# Recognition of a Stentor CYTH domain-containing protein by a minibinder

A phenylalanine projects from a helix of the target, a CYTH domain-containing protein from *Stentor coeruleus*. With a nearby leucine and methionine it forms a nonpolar patch, bordered by charged side chains and a beta strand. A 71-residue minibinder was varied against this site, each variant being made from the best design so far, called the working design. All structures and binding effects were computed rather than measured, and they may be mistaken.

Target sequence: MAFRWLCRRFSCQEGKRLARLLGEYKDQLEKEYSLKQDLFMYLRENDIVVKEKPLSRDIKLELTLSYKNFIITFRAGKYDRIDQIHEKKIENFFPFQVSYNVKYEACLFECYAAKDNYAIVRTTILKHPIKVKRHSIEATDSFYRGPLTGIFEYETRRFLNGNLVEMGITNELVKNCIELARDKNDRLNIRWVDKIQTFLNS

Starting binder: MKAVLILIFYYEGKFYFYLRYLDPDDPQPDEDRDLKGTVSDPFDSLEDALKYIKENYKDVKIIIQKEALKQ

Modelled complex:
């Protein structure tokens, strides 16, 4: 049963009011939306390809750094209050994944970012490269992903993190991922209102 | 190439646009297809950017940054 039919049948006046209020809300969201030109110029300067679906929180970045192919995966959201990883629970920070793809294998790094840095919390070797078209690794695989890096000595953990940074997964790159996650979160909110309005007006 | 959205912005004296388009290599139907995003080369004016967009993309939603409108 179409919502529009119900509104017209039992509460025409309330249906009109709802449509008007949603229109005002959308106008406010669009007015508050801020285009982040520094973010888009960063994407251009680094030849970063952004892949996304209109109504999914998932964001994938394809990039090549020093001849190495990376896929970075994260979800849209607001991560404004990121605490230091070492002093706070990691699950309160920006989660992201880095896939380093080679010919027959991939190295998957599960990471969390805080204010000024990030840490690798799990590393997995896959017997196949990550394919952009096949979605999230977590959605398609159920095998053992290895232990959390907390089992390693501090020196080993520091060396592992340093290597990923040296490969080009810098704190600057991660900060731009956080900005892109927020940008998409804002766009998803606007699109949600559009879908409700379209349904009400059909 | 099927364009979905264009965002025009101003940066350090030049105009650019961010193009969001359906991934031509994705075999899925349009509503399920991944979107790709890319930033244009620079333009000297908003008019030049708009002219280029009109010549190369049809039926695309254009959003212009407020700062870009002020020139």
């Amino acid at each position: 049963m179409a919502f529009r039919w119900l509104c017209r049948r039992f509460s025409c006046q309330e249906g009109k009011r709802l449509a008007r209020l949603l229109g005002e809300y959308k106008d406010q969201l669009e007015k508050e939306y801020s285009l982040k030109q520094d973010l888009f110029m960063y994407l251009r300067e680094n030849d970063i390809v952004v892949k996304e679906k209109p109504l999914s929180r998932d964001i994938k970045l394809e990039l090549t750094l020093s001849y190495k192919n990376f896929i970075i995966t994260f979800r849209a959201g607001k991560y404004d209050r990121i605490d230091q990883i070492h002093e706070k629970k990691i699950e309160n920070f920006f989660p992201f994944q880095v896939s380093y793809n080679v010919k027959y294998e991939a190295c998957l790094f599960e990471c969390y970012a805080a204010k000024d840095n990030y840490a690798i919390v799990r590393t997995t070797i896959l017997k196949h490269p990550i394919k952009v078209k096949r979605h999230s690794i977590e959605a398609t695989d159920s095998f053992y992903r290895g232990p959390l890096t907390g089992i390693f000595e501090y020196e080993t953990r520091r060396f592992l993190n340093g290597n990923l940074v040296e490969m080009g997964i810098t704190n600057e790159l991660v900060k731009n991922c956080i900005e892109l996650a927020r940008d998409k979160n804002d766009r998803l909110n606007i699109r949600w209102v559009d879908k409700i309005q379209t349904f009400l007006n059909s | 190439m099927k364009a979905v959205l264009i965002l025009i912005f101003y940066y350090e004296g030049k105009f650019y646009f961010y193009l969001r388009y359906l991934d031509p290599d994705d075999p899925q139907p349009d509503e399920d297809r991944d979107l790709k995003g890319t930033v244009s080369d620079p333009f000297d004016s908003l008019e030049d950017a708009l002219k280029y967009i009109k010549e190369n993309y049809k039926d695309v939603k254009i959003i212009i940054q407020k700062e870009a409108l002020k020139q």

In the starting model, binder residues L7, F9, Y11, Y16 and Y18, on the first two strands, covered the patch formed by target L35, F40 and M41. The binder's third strand paired with the target's backbone at V50 and E52. Salt bridges joined binder R20, D23, D34 and D41 to target E52, K51, K53 and R44, respectively.

## I8->V and L35->A

For I8->V with L35->A, the model expected binding to fall. Binder I8, on the first strand, had only grazed target L35. The binder's own L35, on the third strand, had rested against target P54 and shared a backbone hydrogen bond with target E52.

Both changes removed nonpolar bulk, which may have loosened the packing. The variant could not be placed reliably on the target, however, and neither change could be singled out. Both were discarded.

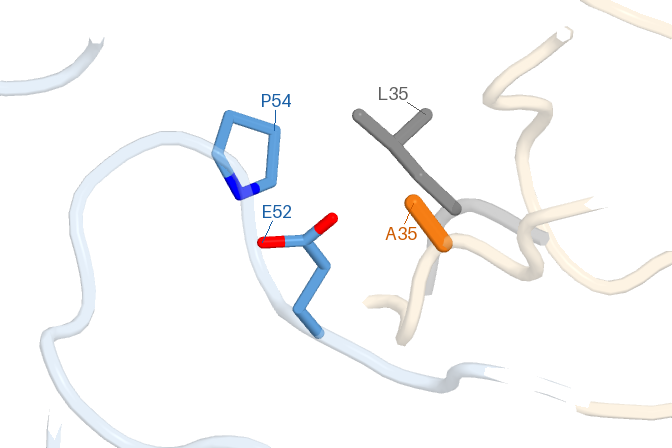
Binder change L35->A is shown with the old side chain in gray, the new one in orange, and target E52 and P54 in blue. In every panel, a dashed line is a polar contact in that particular model; the text goes by what most predictions agree on, which may be fewer bonds.

## K36->E

K36->E likely disfavored complex formation. The binder's lysine, on the third strand, had lain along target V49 and K51, but the glutamate variant gave no dependable bound structure. The target's strands also carry E52 and E62, so repulsion of the new negative charge was a plausible cause. The lysine was retained.

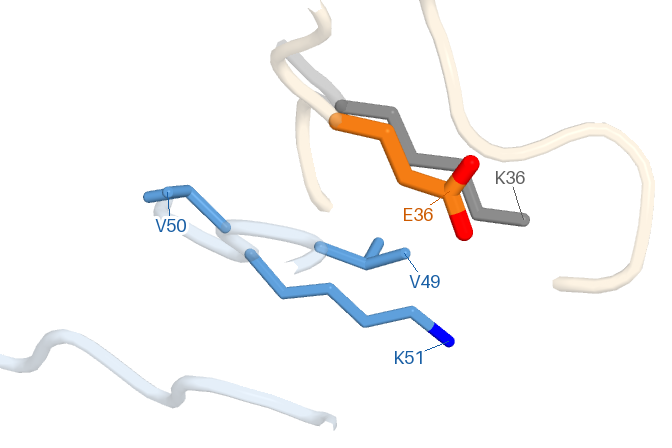
Binder change K36->E is shown beside target V49, V50 and K51.

## L7->F

Given L7->F, the variant was expected to surpass the working design in binding the target. Leucine and phenylalanine both met target L35 from the binder's first strand, and elsewhere binder Y16 gained contact with target R44. The larger side chain may have seated the sheet more snugly against the helix. This variant became the working design.

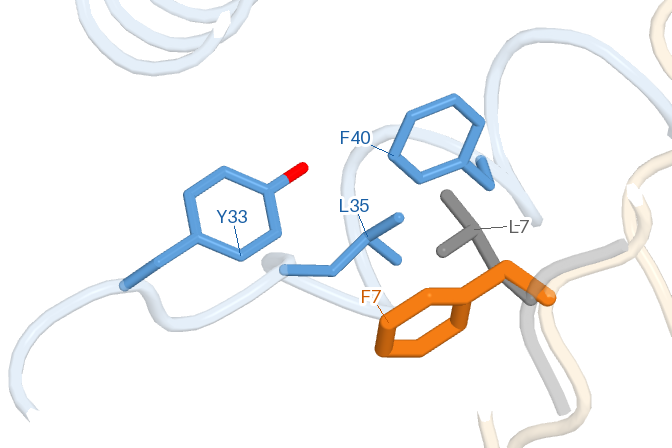
Binder change L7->F is shown with target Y33, L35 and F40.

## Y11->W

In a word, the prediction for Y11->W was worse. Tryptophan at this first-strand position touched target Q37, D38 and M41, just as tyrosine had. Binder F7 gained contact with target F40, but binder Y16 and K36 parted from target R44 and V49, respectively. The bulkier ring perhaps shifted the binder at the expense of packing farther away. Tyrosine stayed.

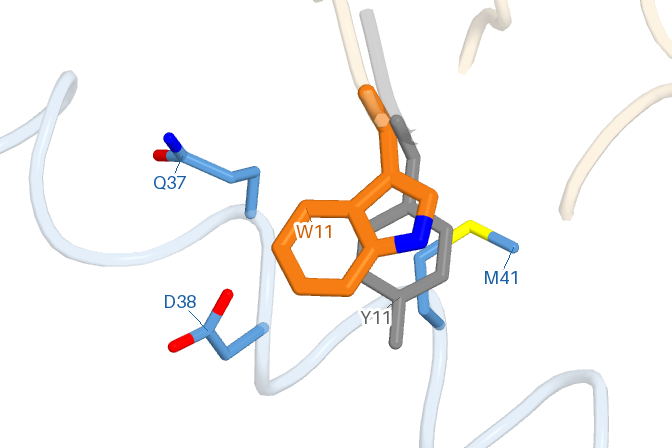
Binder change Y11->W is shown with target Q37, D38 and M41.

## F7->E and Q65->H

For F7->E with Q65->H, the model expected binding to rise sharply. Binder E7 preserved the contact with target L35 and added a salt bridge to target R187. In a binder loop, Q65 had touched and hydrogen-bonded to target Q37, whereas H65 leaned on target L35. Binder T38 also met target V49, and binder R20 ceased to press against target R187.

Glutamate appeared to suit the edge of the patch, offering methylene groups to the leucine and a carboxylate to the arginine. It may also have eased repulsion between binder R20 and target R187. The gain could not be divided between the changes, and both entered the working design.

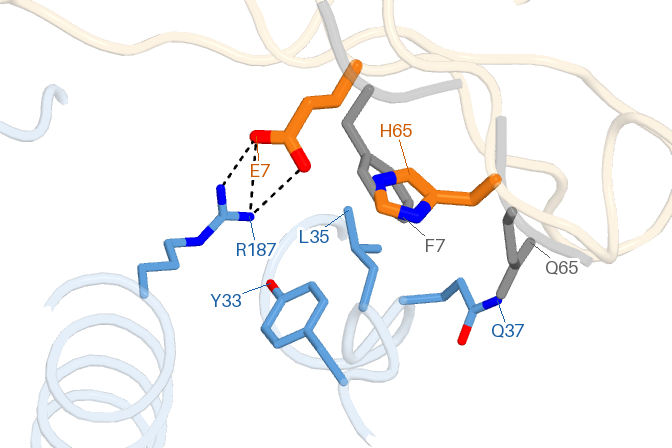
Binder changes F7->E and Q65->H are shown with target Y33, L35, Q37 and R187.

## E7->D and L35->A

E7->D with L35->A likely hindered formation of the complex. Binder D7 still touched target L35 but made no salt bridge to target R187, presumably because aspartate is one methylene shorter. Binder A35 kept the backbone hydrogen bond to target E52, which needs no particular side chain, but lost target P54.

Binder H65 gained contact with target Y33, while packing lapsed between binder D34 and target K53 and between binder T38 and target V49. Either shortened side chain could have been responsible, and neither was kept.

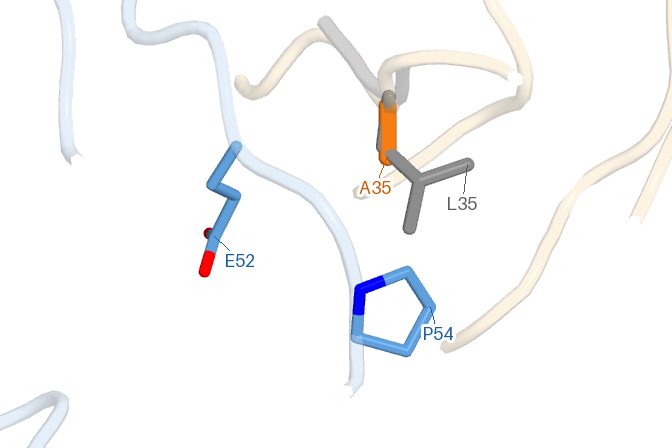
Binder change L35->A is shown next to target E52 and P54.

## E7->Q and P27->A

Given E7->Q and P27->A, the variant was expected to fall far short of the working design in binding. Binder Q7 stayed against target L35 and hydrogen-bonded to target Y33, but the salt bridge was gone. Binder R20 again pressed on target R187, now also pairing with target D183, and binder Y16, D34 and K36 each lost packing. Binder P27, in a loop, had merely brushed target K133, and alanine made no lasting contact.

Glutamine has the length of glutamate without its charge, so the result suggested that the charge mattered, although removing proline could also have loosened the loop. The working design was unchanged.

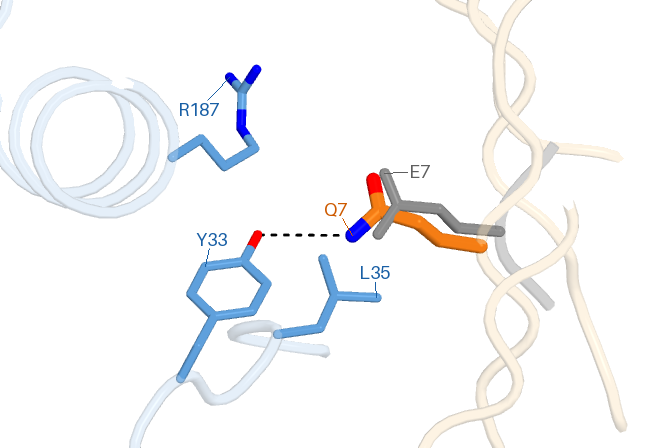
Binder change E7->Q is shown with target Y33, L35 and R187.

## Y18->H and D41->Y

Put briefly, the forecast for Y18->H with D41->Y was far worse. Binder Y18, on the second strand, had lain against target F40, and binder D41, in a loop, had paired with target R44. No trustworthy bound arrangement emerged for the variant. A smaller, more polar ring probably covered F40 less well, and tyrosine could not replace the negative charge beside R44, but these effects were not separated. Both changes were dropped.

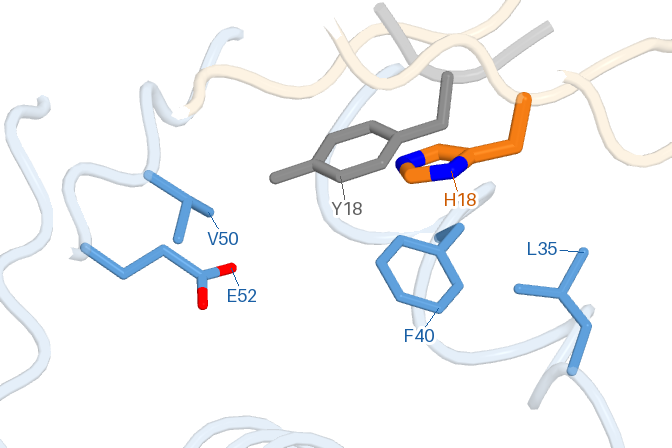
Binder change Y18->H is shown with target L35, F40, V50 and E52.

## Y11->R and E67->K

For Y11->R with E67->K, the model expected binding to fall steeply. In the working design, binder Y11 lay across target Q37, D38 and M41 and hydrogen-bonded to D38. Arginine formed a salt bridge with D38 and still reached M41, but gave up the remaining packing. The backbone of binder Y10 gained a hydrogen bond to target Q37.

Binder position 67, in the second helix, only skimmed target Q37 with either side chain. The new ion pair seemed a poor exchange for the ring's broad contact, though the charge reversal at 67 may have contributed. Neither change was adopted.

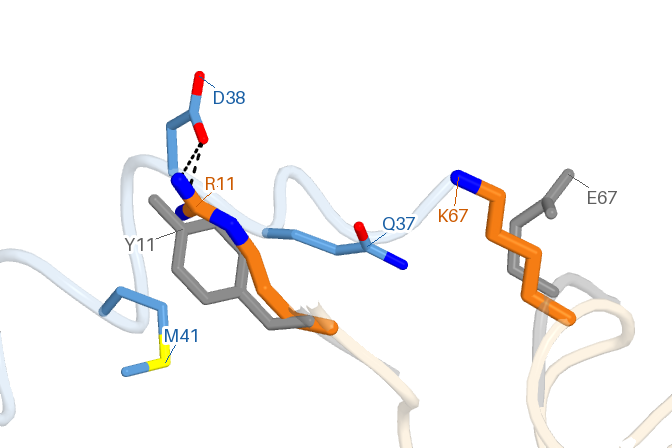
Binder changes Y11->R and E67->K are shown with target Q37, D38 and M41.

## F9->L and Y10->F

F9->L with Y10->F likely disfavored complex formation strongly. From the first strand, binder F9 had spanned target L35, Q37, F40 and M41, whereas leucine reached only L35 and Q37. Binder Y10 had scarcely met target Q37, and F10 made a backbone hydrogen bond to it. Binder E7 and T38 lost their packing against target L35 and V49, respectively.

Withdrawal from the middle of the nonpolar patch was the likeliest cause, although F9->L was not examined alone. The working design kept F9 and Y10.

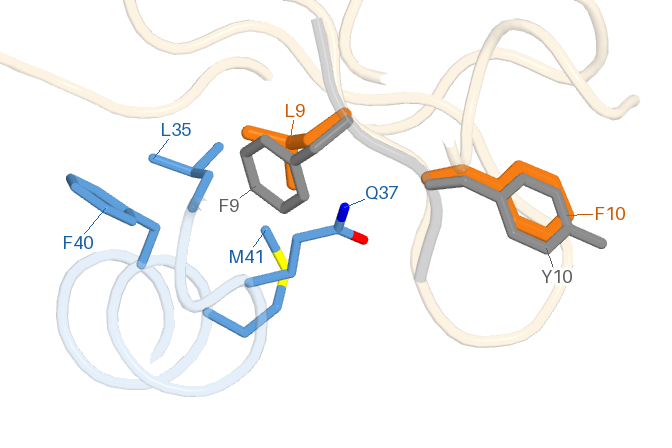
Binder changes F9->L and Y10->F are shown with target L35, Q37, F40 and M41.

## P42->A

Given P42->A, the variant was expected to roughly equal the working design in binding. Both residues made only glancing contact with target R44 from a binder loop, so the proline ring apparently contributed little. The change was not carried forward.

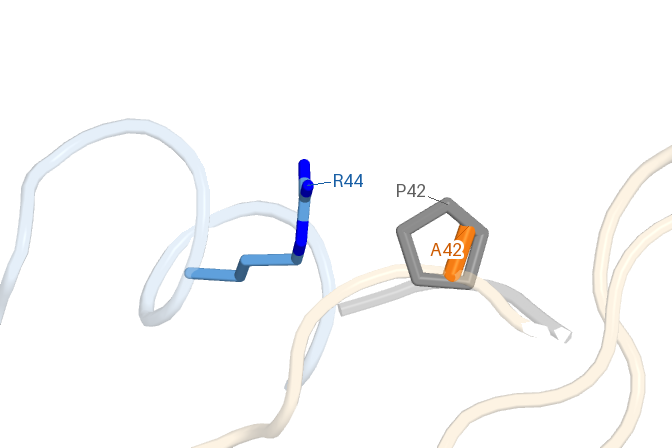
Binder change P42->A is shown near target R44.

## E7->I and D34->W

One word summed up the prediction for E7->I with D34->W: neutral. Binder I7 touched target L35 but could not form the salt bridge to target R187. Binder D34, in the loop before the third strand, had contacted target K51 and formed a salt bridge with target K53. Tryptophan gave up that ion pair and spread over target K51, E52, K53, D58 and K60.

A gain at position 34 may have offset a loss at position 7, so the tie did not show that each change was harmless. The working design stood.

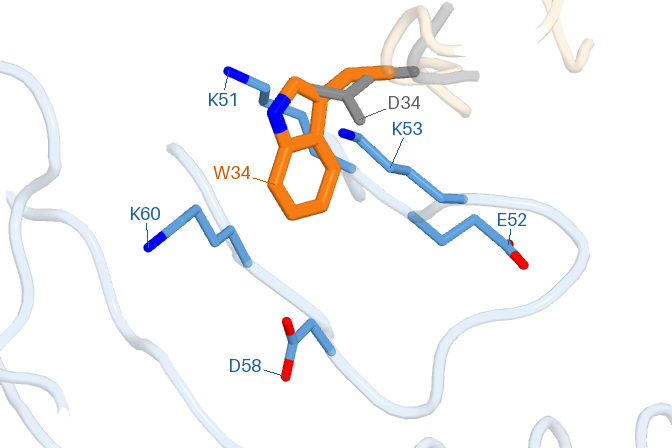
Binder change D34->W is shown with target K51, E52, K53, D58 and K60.

## P42->E

For P42->E, the model expected binding to hold. Like proline, the binder's glutamate only grazed target R44, and no salt bridge formed. Opposite charges in the same neighborhood apparently offered little without the geometry to pair. Proline remained.

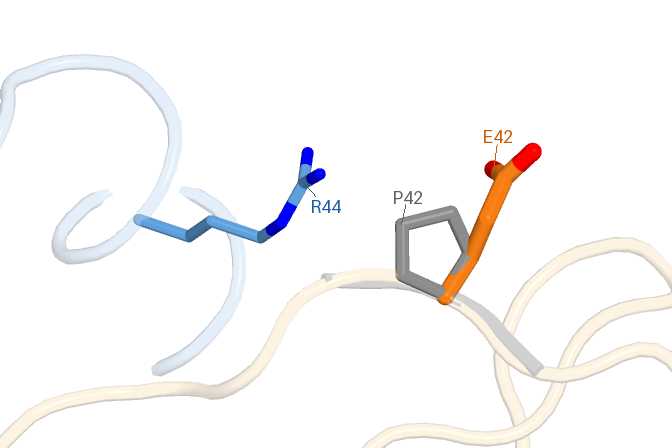
Binder change P42->E is shown near target R44.

## L5->S and D34->A

L5->S with D34->A likely favored complex formation. Binder position 5, on the first strand, had no persistent target contact before or after. Binder A34 still touched target K53 but lost the salt bridge to it and the contact with target K51.

The contacts did not explain the gain. Together with the tryptophan variant, it suggested that this ion pair was dispensable, as solvent-exposed ones often are. Both changes entered the working design.

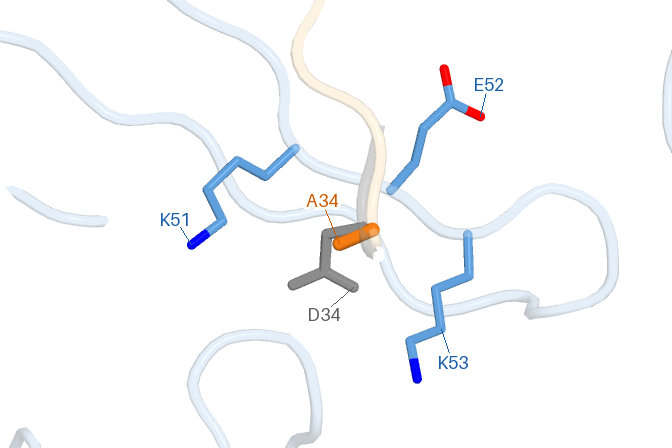
Binder change D34->A is shown with target K51, E52 and K53.

## D25->A

Given D25->A, the variant was expected to bind about as well as the working design. Neither side chain engaged the target steadily from this binder loop, which was consistent with the lack of effect. Aspartate was retained.

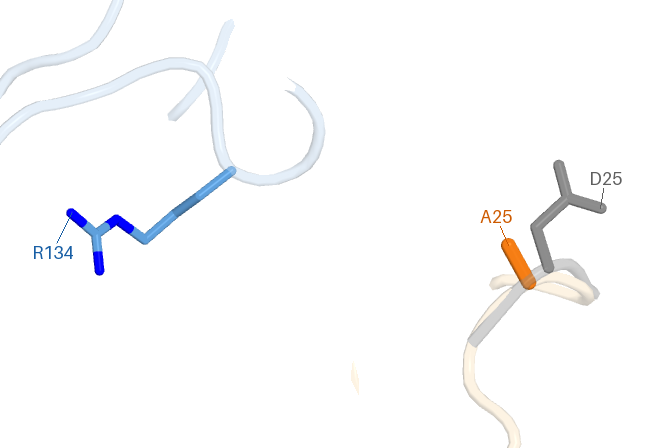
Binder change D25->A is shown with target R134.

## The resulting design

The best design overall carried L5->S, L7->E, D34->A and Q65->H. It was predicted to bind far better than the starting design, and its interface was modelled with confidence.

Final binder: MKAVSIEIFYYEGKFYFYLRYLDPDDPQPDEDRALKGTVSDPFDSLEDALKYIKENYKDVKIIIHKEALKQ

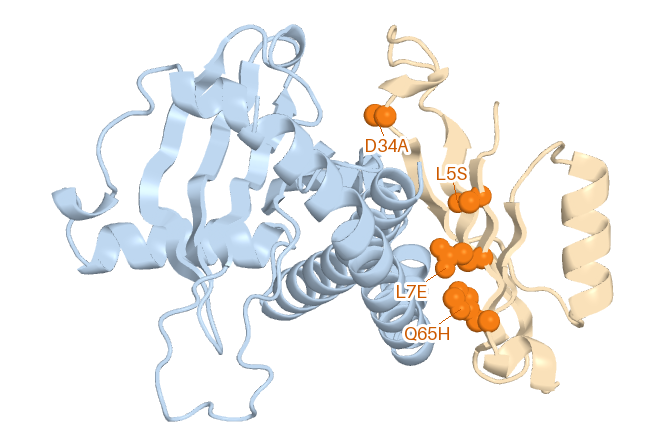
The whole final complex is shown with the target in pale blue, the binder in pale orange, and the side chains that differ from the start as orange spheres.

## What the target asked of a binder

The predictions favored aromatic cover for target L35, F40 and M41, supplied by binder F9, Y11, Y16 and Y18, with binder H65 adjoining target Y33 and L35. Fit seemed to count for more than size, since variants with leucine at binder position 9, tryptophan or arginine at 11, or histidine at 18 all fared worse, though only the tryptophan was tried alone.

Along the target's strand, the favored designs kept backbone pairing through binder L35 and G37. They also kept a full leucine against target P54 and a lysine at binder position 36, which paired with target E62 in the final model. Variants with alanine at 35 or glutamate at 36 were disfavored.

At the rim, the predictions favored glutamate at binder position 7, able both to touch target L35 and to pair with target R187, over variants bearing a shorter acid or a neutral amide. Binder R20, D23 and D41 retained their salt bridges to target E52, K51 and R44. Binder position 34 needed no acid, and positions 25 and 42 tolerated the changes tried. Overall, the predictions favored an intact aromatic center and paired strand, bordered by charges that could reach their partners.